# Editing a minibinder against a DUF7661 protein

The target is a DUF7661 domain-containing protein from Gammaproteobacteria.

Target sequence: MRLFFNVFGNKMSVERKGEEWLLYQESDTSIRRRVYDIYIPSDIDCDQLAQYLADMYHENATERFSSVEKIKP

Starting binder: SNLLEHTAEEMMRILRKNGLENGARDVEEAKEELKRARASGDPERIEIARRRLRRAYKKYGVIVNLIKEGKPEAVAEALRALNQ

Predicted complex (target, then binder):
Amino acid sequence: MRLFFNVFGNKMSVERKGEEWLLYQESDTSIRRRVYDIYIPSDIDCDQLAQYLADMYHENATERFSSVEKIKP
Amino acid sequence: SNLLEHTAEEMMRILRKNGLENGARDVEEAKEELKRARASGDPERIEIARRRLRRAYKKYGVIVNLIKEGKPEAVAEALRALNQ
């Protein structure tokens, strides 16, 4: 299962693999890249992921992009 | 209920389980400062403490992810980069 997010203007995805959440940097033109410097605890629910990413990337917020939104693939 | 503090507790547990006591202590200290800052009610102190905690997460996040994914060679390299 993969969920997609607009993280302050940056498209990312979170994939459930086994009991772990894997975070990726998405690209429209190339292969997605694993993001390793953000750990997502395994017990975070799907409904909490947008808020979690907002907390972890808070410094990236801008006037144009002030929140993290779940988006279509 | 607080995703930042919950994450700190999970990272401390993983780091300690894997013998990384200095890393676990760094995360713990940042978490404890956030608790103190919240108790003070000072919005600036709270934001500084949140930023400190996020920095600790990024410092140890690579190592924690590599441990959870069972990549021991990459963990050793990441530890050398952190000078631990």

All structures and binding outcomes here are computed predictions, not measurements.

## Glu47 to Ala, Gly61 to Met

This mutant shows a large predicted loss against the starting design, which remains the parent. In binder helix 3, Ala47 gives up only a glancing contact with target His58. Met61 reaches target Asp37, Ile38, Tyr39 and Met56, but binder Val62 loses its backbone hydrogen bond to target Tyr36. The added bulk may unsettle the local fit, though neither edit is tested alone.

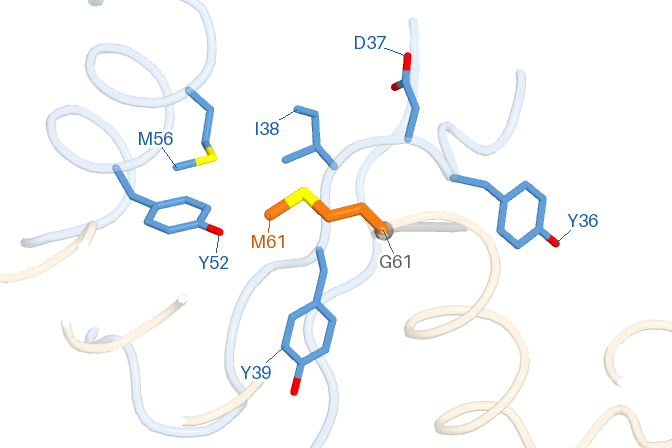
Gly61 to Met near target Tyr36 to Tyr39 and Met56, with the old residue gray, the new one orange and the target's residues blue. Throughout, dashed lines are the polar contacts of just the one model drawn; the text counts only contacts that most of the models share.

## Glu10 to Val, Ile63 to Val

These edits are predicted to strengthen binding. In binder helix 1, Glu10 only grazes target Pro41, whereas Val10 rests against it, and a small nonpolar side chain plausibly suits that ring better than a carboxylate. Binder Lys58 also trades contact with target Ile38 for a salt bridge to Asp37. Position 63 has no lasting target contact, but could matter indirectly. Both edits are carried forward.

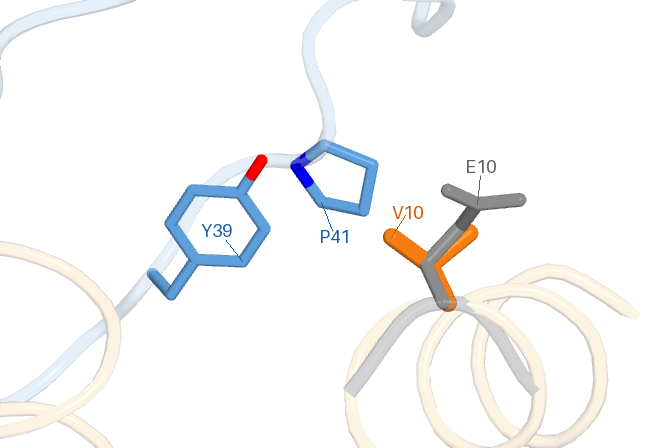
Glu10 to Val beside target Tyr39 and Pro41.

## Val62 to Ile, Lys68 to Pro

Predicted affinity is lower than the new parent's. Ile62 keeps valine's contacts with target Tyr36 and Asp37, including the backbone hydrogen bond. Pro68 loses the salt bridge to target Glu20 and the contact with Tyr39. Uncharged and poorly suited to a helix, proline is the likelier cause.

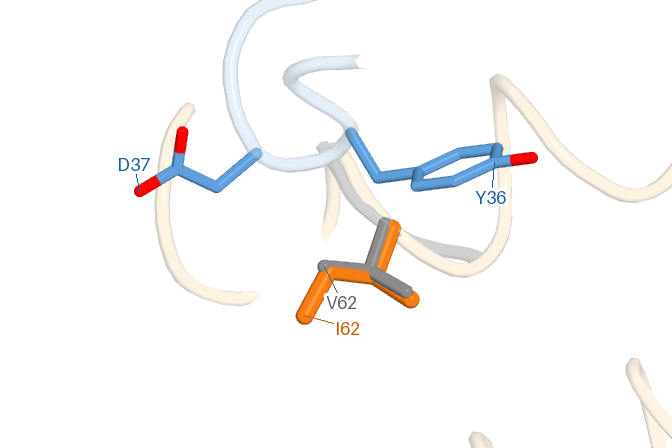
Val62 to Ile beside target Tyr36 and Asp37.

## Leu4 to Thr, Arg54 to Glu, Lys68 to Glu

Computed binding goes down. Thr4 and Glu54 both lose touch with target Met56. Glu54 also brings a negative charge near target Glu59, while Glu68 cannot pair with target Glu20 as lysine does. Two charge reversals facing acidic residues probably contribute to the loss.

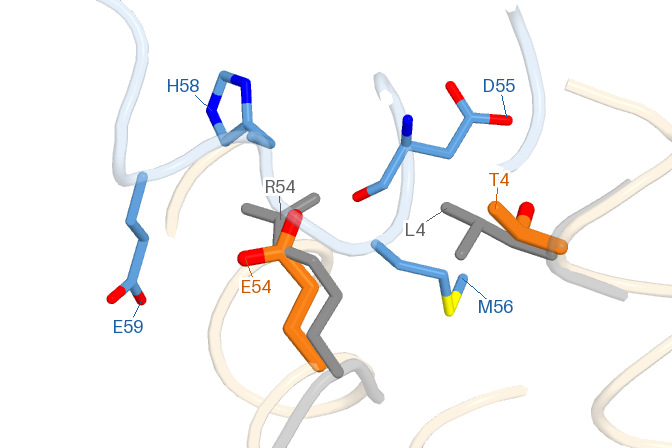
Arg54 to Glu and Leu4 to Thr near target Asp55, Met56, His58 and Glu59.

## Ser1 to Arg, Val10 to Ile, Lys68 to His

The result is a large predicted loss. Arg1 gains a hydrogen bond to target Gln48, and Ile10 reaches target Tyr39 as well as Pro41. However, the mostly neutral His68 forms no salt bridge with target Glu20, which now lies near binder Glu69. That repulsion may outweigh the new contacts.

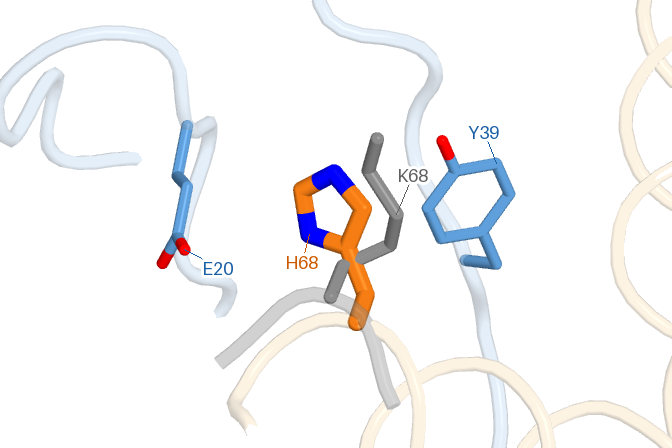
Lys68 to His beside target Glu20 and Tyr39.

## Tyr57 to Leu, Leu66 to Phe, Glu69 to Asp

This mutant is predicted to boost binding. All three helix 3 positions keep their target partners: Leu57 meets Met56, Phe66 meets Tyr36, and Asp69 pairs with Arg34. An aromatic ring may suit the tyrosine better than leucine does. Among other shifts, binder Met11 reaches target Tyr39 and binder Arg50 pairs with target Asp55, while binder Lys58 returns from target Asp37 to Ile38. No single edit can be credited, and all three join the parent.

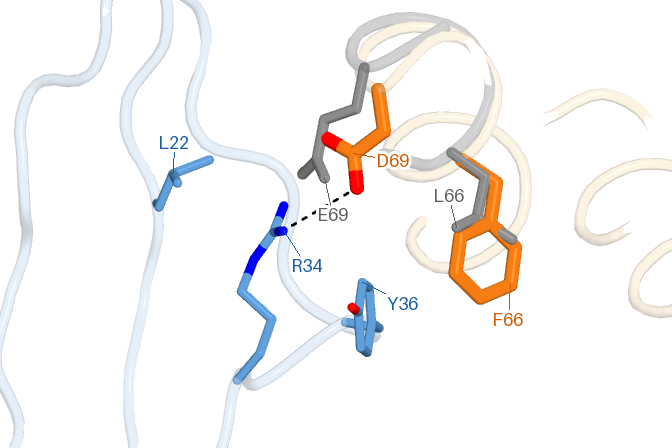
Glu69 to Asp and Leu66 to Phe near target Leu22, Arg34 and Tyr36.

## Glu47 to Ala, Arg55 to Lys, Asp69 to Glu

Predicted affinity is essentially unchanged, so the parent stays. Ala47 removes a negative charge near target Glu59, and binder position 55 has no lasting target contact. Glu69 pairs with target Arg34 just as aspartate does, suggesting that either acid serves.

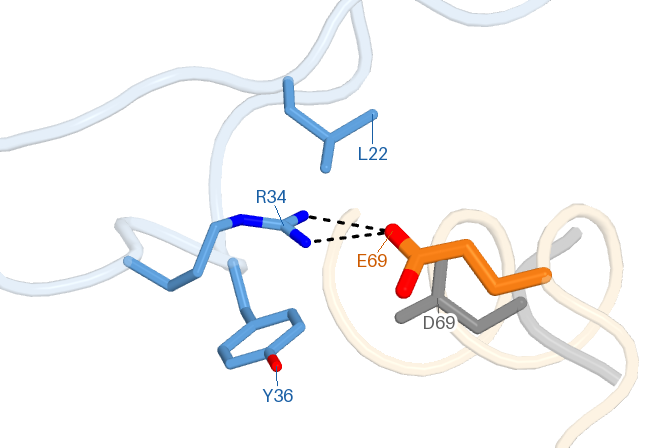
Asp69 to Glu near target Leu22, Arg34 and Tyr36.

## Met11 to Trp, Arg54 to Asn

The pair is predicted to weaken binding. Asn54 hydrogen-bonds to the backbone of target Asp55 but gives up arginine's contact with His58 and salt bridge to Glu59. Trp11 touches target Pro41 as well as Tyr39, while binder His6 and Thr7 come away from that proline. The large indole may displace its neighbors.

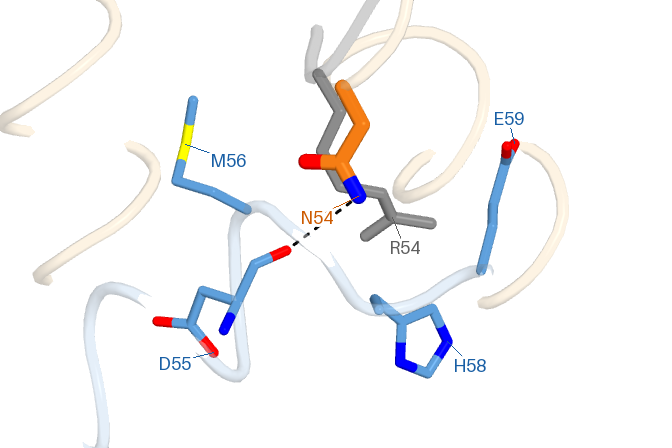
Arg54 to Asn near target Asp55, Met56, His58 and Glu59.

## Glu5 to Leu, Glu29 to Ala, Gly61 to Met

Computed binding holds about level, and the parent is kept. Binder positions 5 and 29 do not engage the target. Met61 settles against target Ile38, Tyr39 and Met56, but binder His6 and Leu57 lose contacts, perhaps offsetting that gain. Met61 and Ala47 are each tolerated on this parent, so their earlier loss may depend on the pairing or the background sequence.

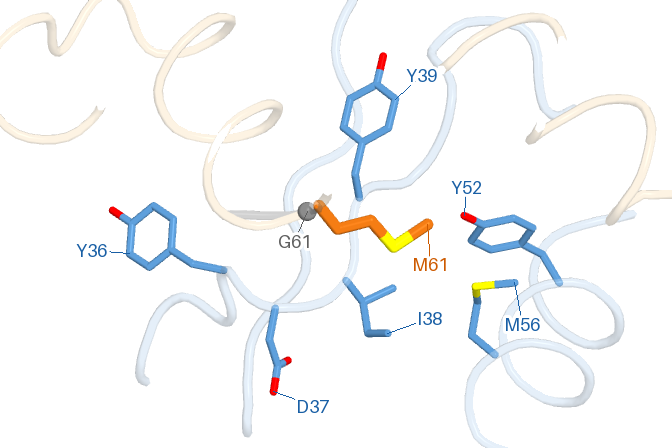
Gly61 to Met among target Ile38, Tyr39, Tyr52 and Met56.

## Ile14 to Asn, Arg54 to Asp, Lys58 to Glu

Predicted affinity is far lower. Asn14 swaps nonpolar contact with target Tyr39 for a hydrogen bond. Asp54 hydrogen-bonds to target His58 but loses Met56 and the Glu59 salt bridge. Glu58 gives up lysine's hold on target Ile38 and Met56 and sits near Asp37. The two acids seem to sacrifice both packing and charge complementarity.

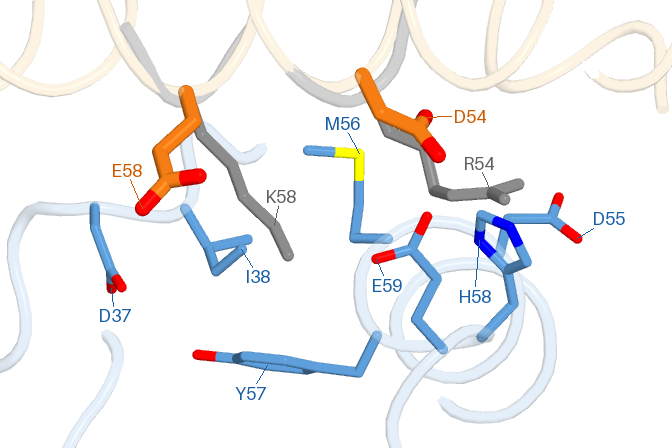
Arg54 to Asp and Lys58 to Glu near target Asp37, Ile38, Met56, His58 and Glu59.

## Leu4 to Tyr, Glu47 to Tyr, Asn65 to Glu

Together these give a predicted loss. Tyr4 adds contact with target Met56 and a hydrogen bond to the Asp55 backbone, while Tyr47 finds no partner. Glu65 forms a salt bridge with target Arg34 but loses asparagine's hydrogen bonds to the backbone of target Tyr36 and Ile38. This may be the cost, since an amide can both donate and accept hydrogen bonds and a carboxylate only accepts.

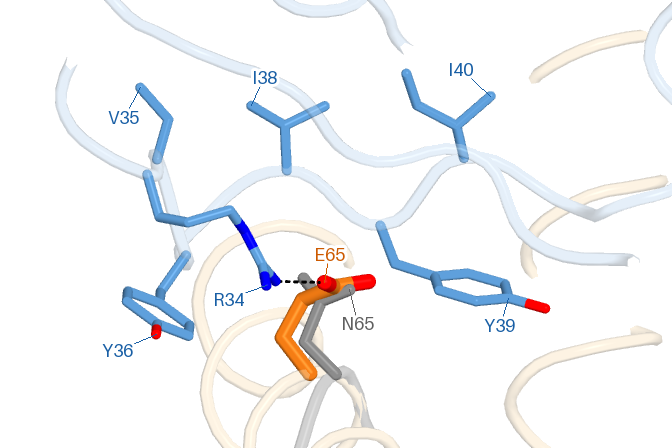
Asn65 to Glu near target Arg34, Tyr36, Ile38 and Tyr39.

## Leu4 to Asp, Arg51 to Phe

This mutant is predicted to diminish binding. Leu4 lies against target Asp55, but Asp4 makes no stable contact, as might be expected of one acid facing another. Phe51 loses arginine's faint contact with target Glu59. Salt bridges rearrange nearby and binder Arg54 leaves target Met56, so reduced packing is a plausible cause.

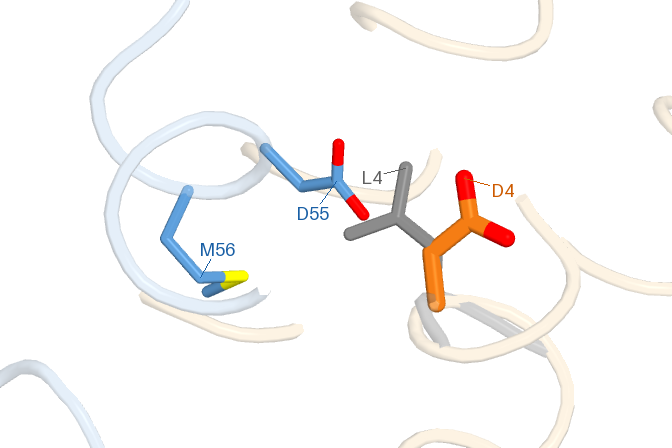
Leu4 to Asp near target Asp55 and Met56.

## Gly61 to Met, Glu77 to Arg

Predicted binding hardly moves, leaving the parent in place. Arg77, in binder helix 4, does not engage the target. Met61 again reaches target Ile38, Tyr39 and Met56, while binder His6 and Leu57 lose contacts and Val62 loses its backbone hydrogen bond. Filling this space appears to exchange one set of interactions for another.

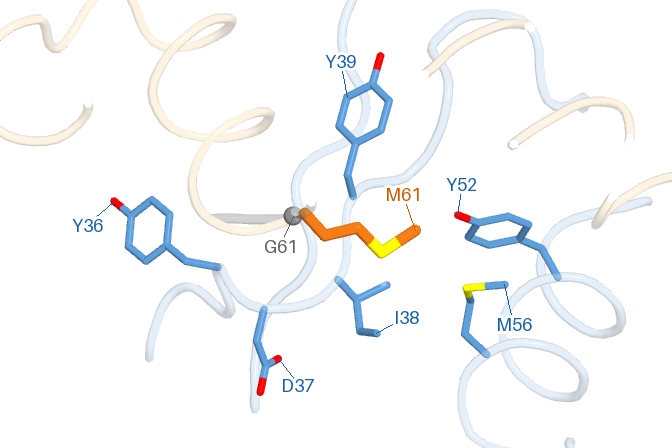
Gly61 to Met beside target Tyr36, Ile38, Tyr39 and Met56.

## Arg54 to Asn, Asn65 to Tyr, Lys68 to Arg

Computed binding goes down sharply. Tyr65 hydrogen-bonds to the target backbone at Trp21 instead of Tyr36 and Ile38. Asn54 loses the salt bridge to target Glu59, although binder Arg51 picks it up. Arg68 hydrogen-bonds to target Tyr39 without pairing with Glu20, and binder Asp69 parts from target Arg34. Disturbing several polar anchors at once probably explains the size of the drop.

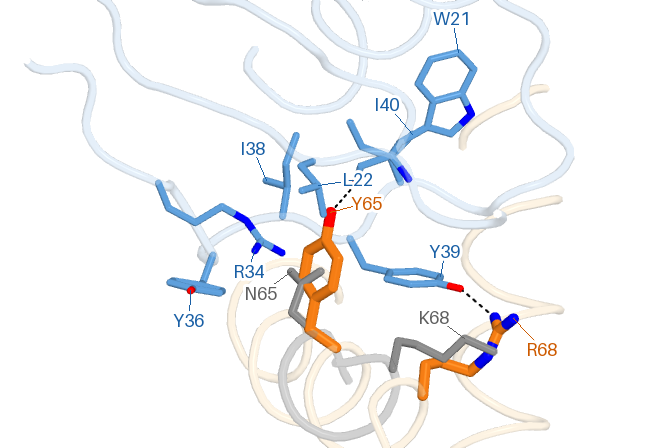
Asn65 to Tyr and Lys68 to Arg near target Trp21, Arg34, Tyr36, Ile38 and Tyr39.

## Leu4 to Val, Lys58 to Ile, Lys68 to Arg

Here predicted affinity is lower. Val4 still touches target Asp55, and this time Arg68 keeps the salt bridge to target Glu20. Ile58 lies against target Asp37 and Ile38 but loses lysine's packing and backbone hydrogen bond with target Met56. Lysine's reach and terminal amine may both matter.

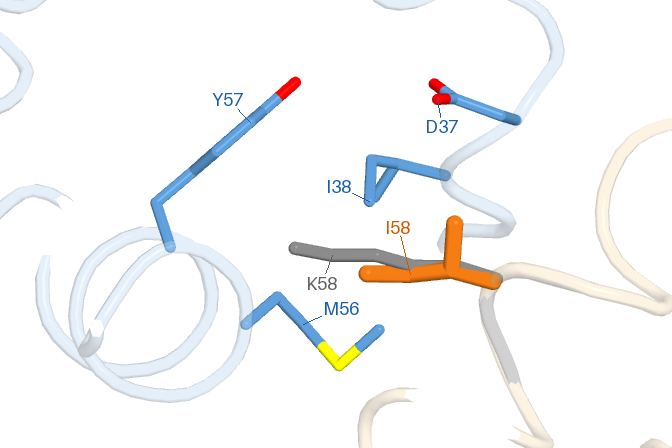
Lys58 to Ile near target Asp37, Ile38, Met56 and Tyr57.

## Gly23 to Ala, Leu82 to Ile

No clear change in binding is predicted, and neither edit is kept. These positions, in binder helices 2 and 4, make no lasting target contact before or after, which fits the neutral result.

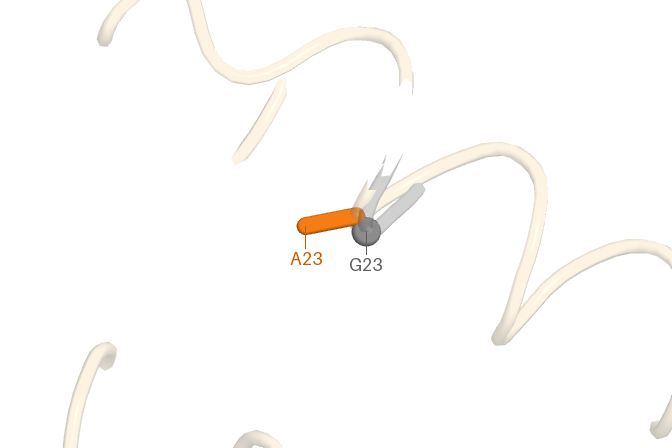
Gly23 to Ala, with no target residue close enough to draw.

## Leu3 to Ala, Arg54 to Gln, Leu57 to Met

The combination is predicted to weaken binding. Ala3 keeps contact with target Tyr52 but no longer reaches Gln48 or Gln51. Gln54 replaces the salt bridge to target Glu59 with a hydrogen bond and leaves His58. Met57 still meets target Met56, so the other two edits are likelier causes.

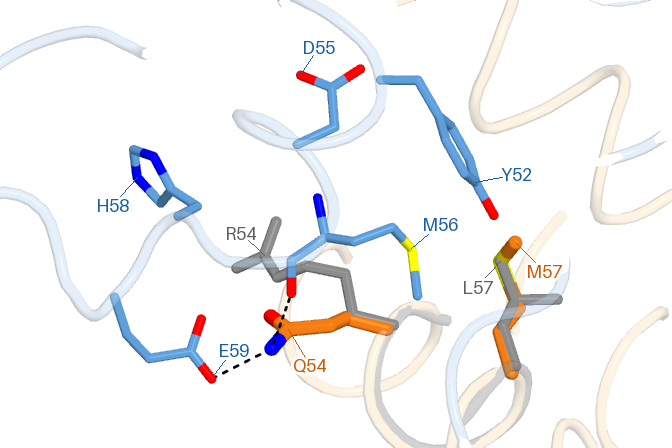
Arg54 to Gln and Leu57 to Met near target Tyr52, Met56, His58 and Glu59.

## Ile14 to Met, Arg51 to Lys, Asn65 to Gln

This mutant brings a predicted loss. Met14 still touches target Tyr39, Lys51 still grazes target Glu59, and Gln65 keeps asparagine's hydrogen bonds, so their own contacts do not explain it. Binder Lys68, however, loses its salt bridge to target Glu20 and its contact with Tyr39, perhaps because the longer side chains shift the fit.

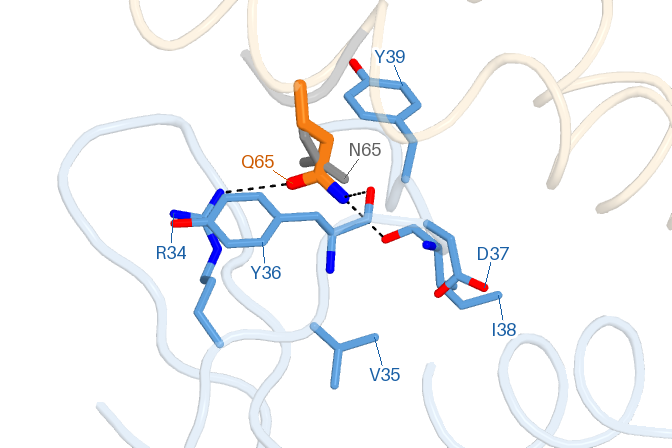
Asn65 to Gln near target Arg34, Tyr36, Ile38 and Tyr39.

## The final design and what the target wants

The best design combines Glu10 to Val, Tyr57 to Leu, Ile63 to Val, Leu66 to Phe and Glu69 to Asp. It shows a large predicted gain over the start, with a confidently modelled interface.

Final binder: SNLLEHTAEVMMRILRKNGLENGARDVEEAKEELKRARASGDPERIEIARRRLRRALKKYGVVVNFIKDGKPEAVAEALRALNQ

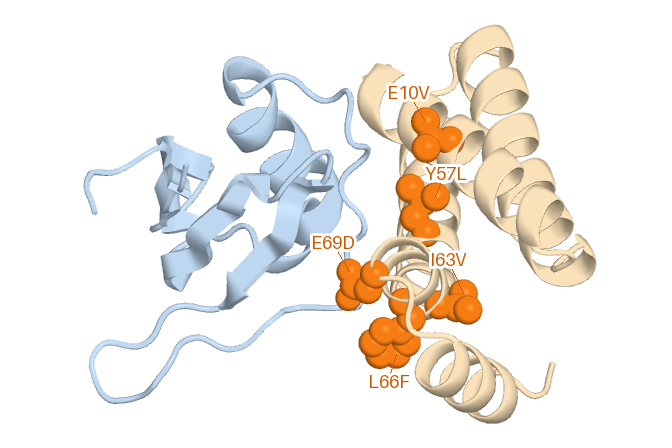
The final complex, with the target pale blue, the binder pale orange and side chains that differ from the start as orange spheres.

Along binder helix 1, the predictions favor mostly nonpolar side chains: Leu3 against target Gln48, Gln51 and Tyr52, Leu4 against target Asp55, Val10 against target Pro41, and Met11 and Ile14 against target Tyr39. Binder His6 and Thr7 also cover the proline, with His6 hydrogen-bonding to target Asp43.

On helix 3, they favor positive side chains at 50, 54 and 68, facing target Asp55, Glu59 and Glu20, and either acid at 69, facing target Arg34. Binder Leu57 and Lys58 hold target Met56, and Phe66 meets target Tyr36. The binder's Val62 backbone and short Asn65 amide secure the backbone of the target loop around Tyr36 and Ile38.

Because the edits come in groups, individual effects remain inferences. Still, the predictions disfavor mutants that place acids at binder positions 4, 54, 58 or 68, or that replace Arg54, Asn65 or Lys68. Methionine at 61 brings no predicted gain, a reminder to weigh each new contact against those it displaces.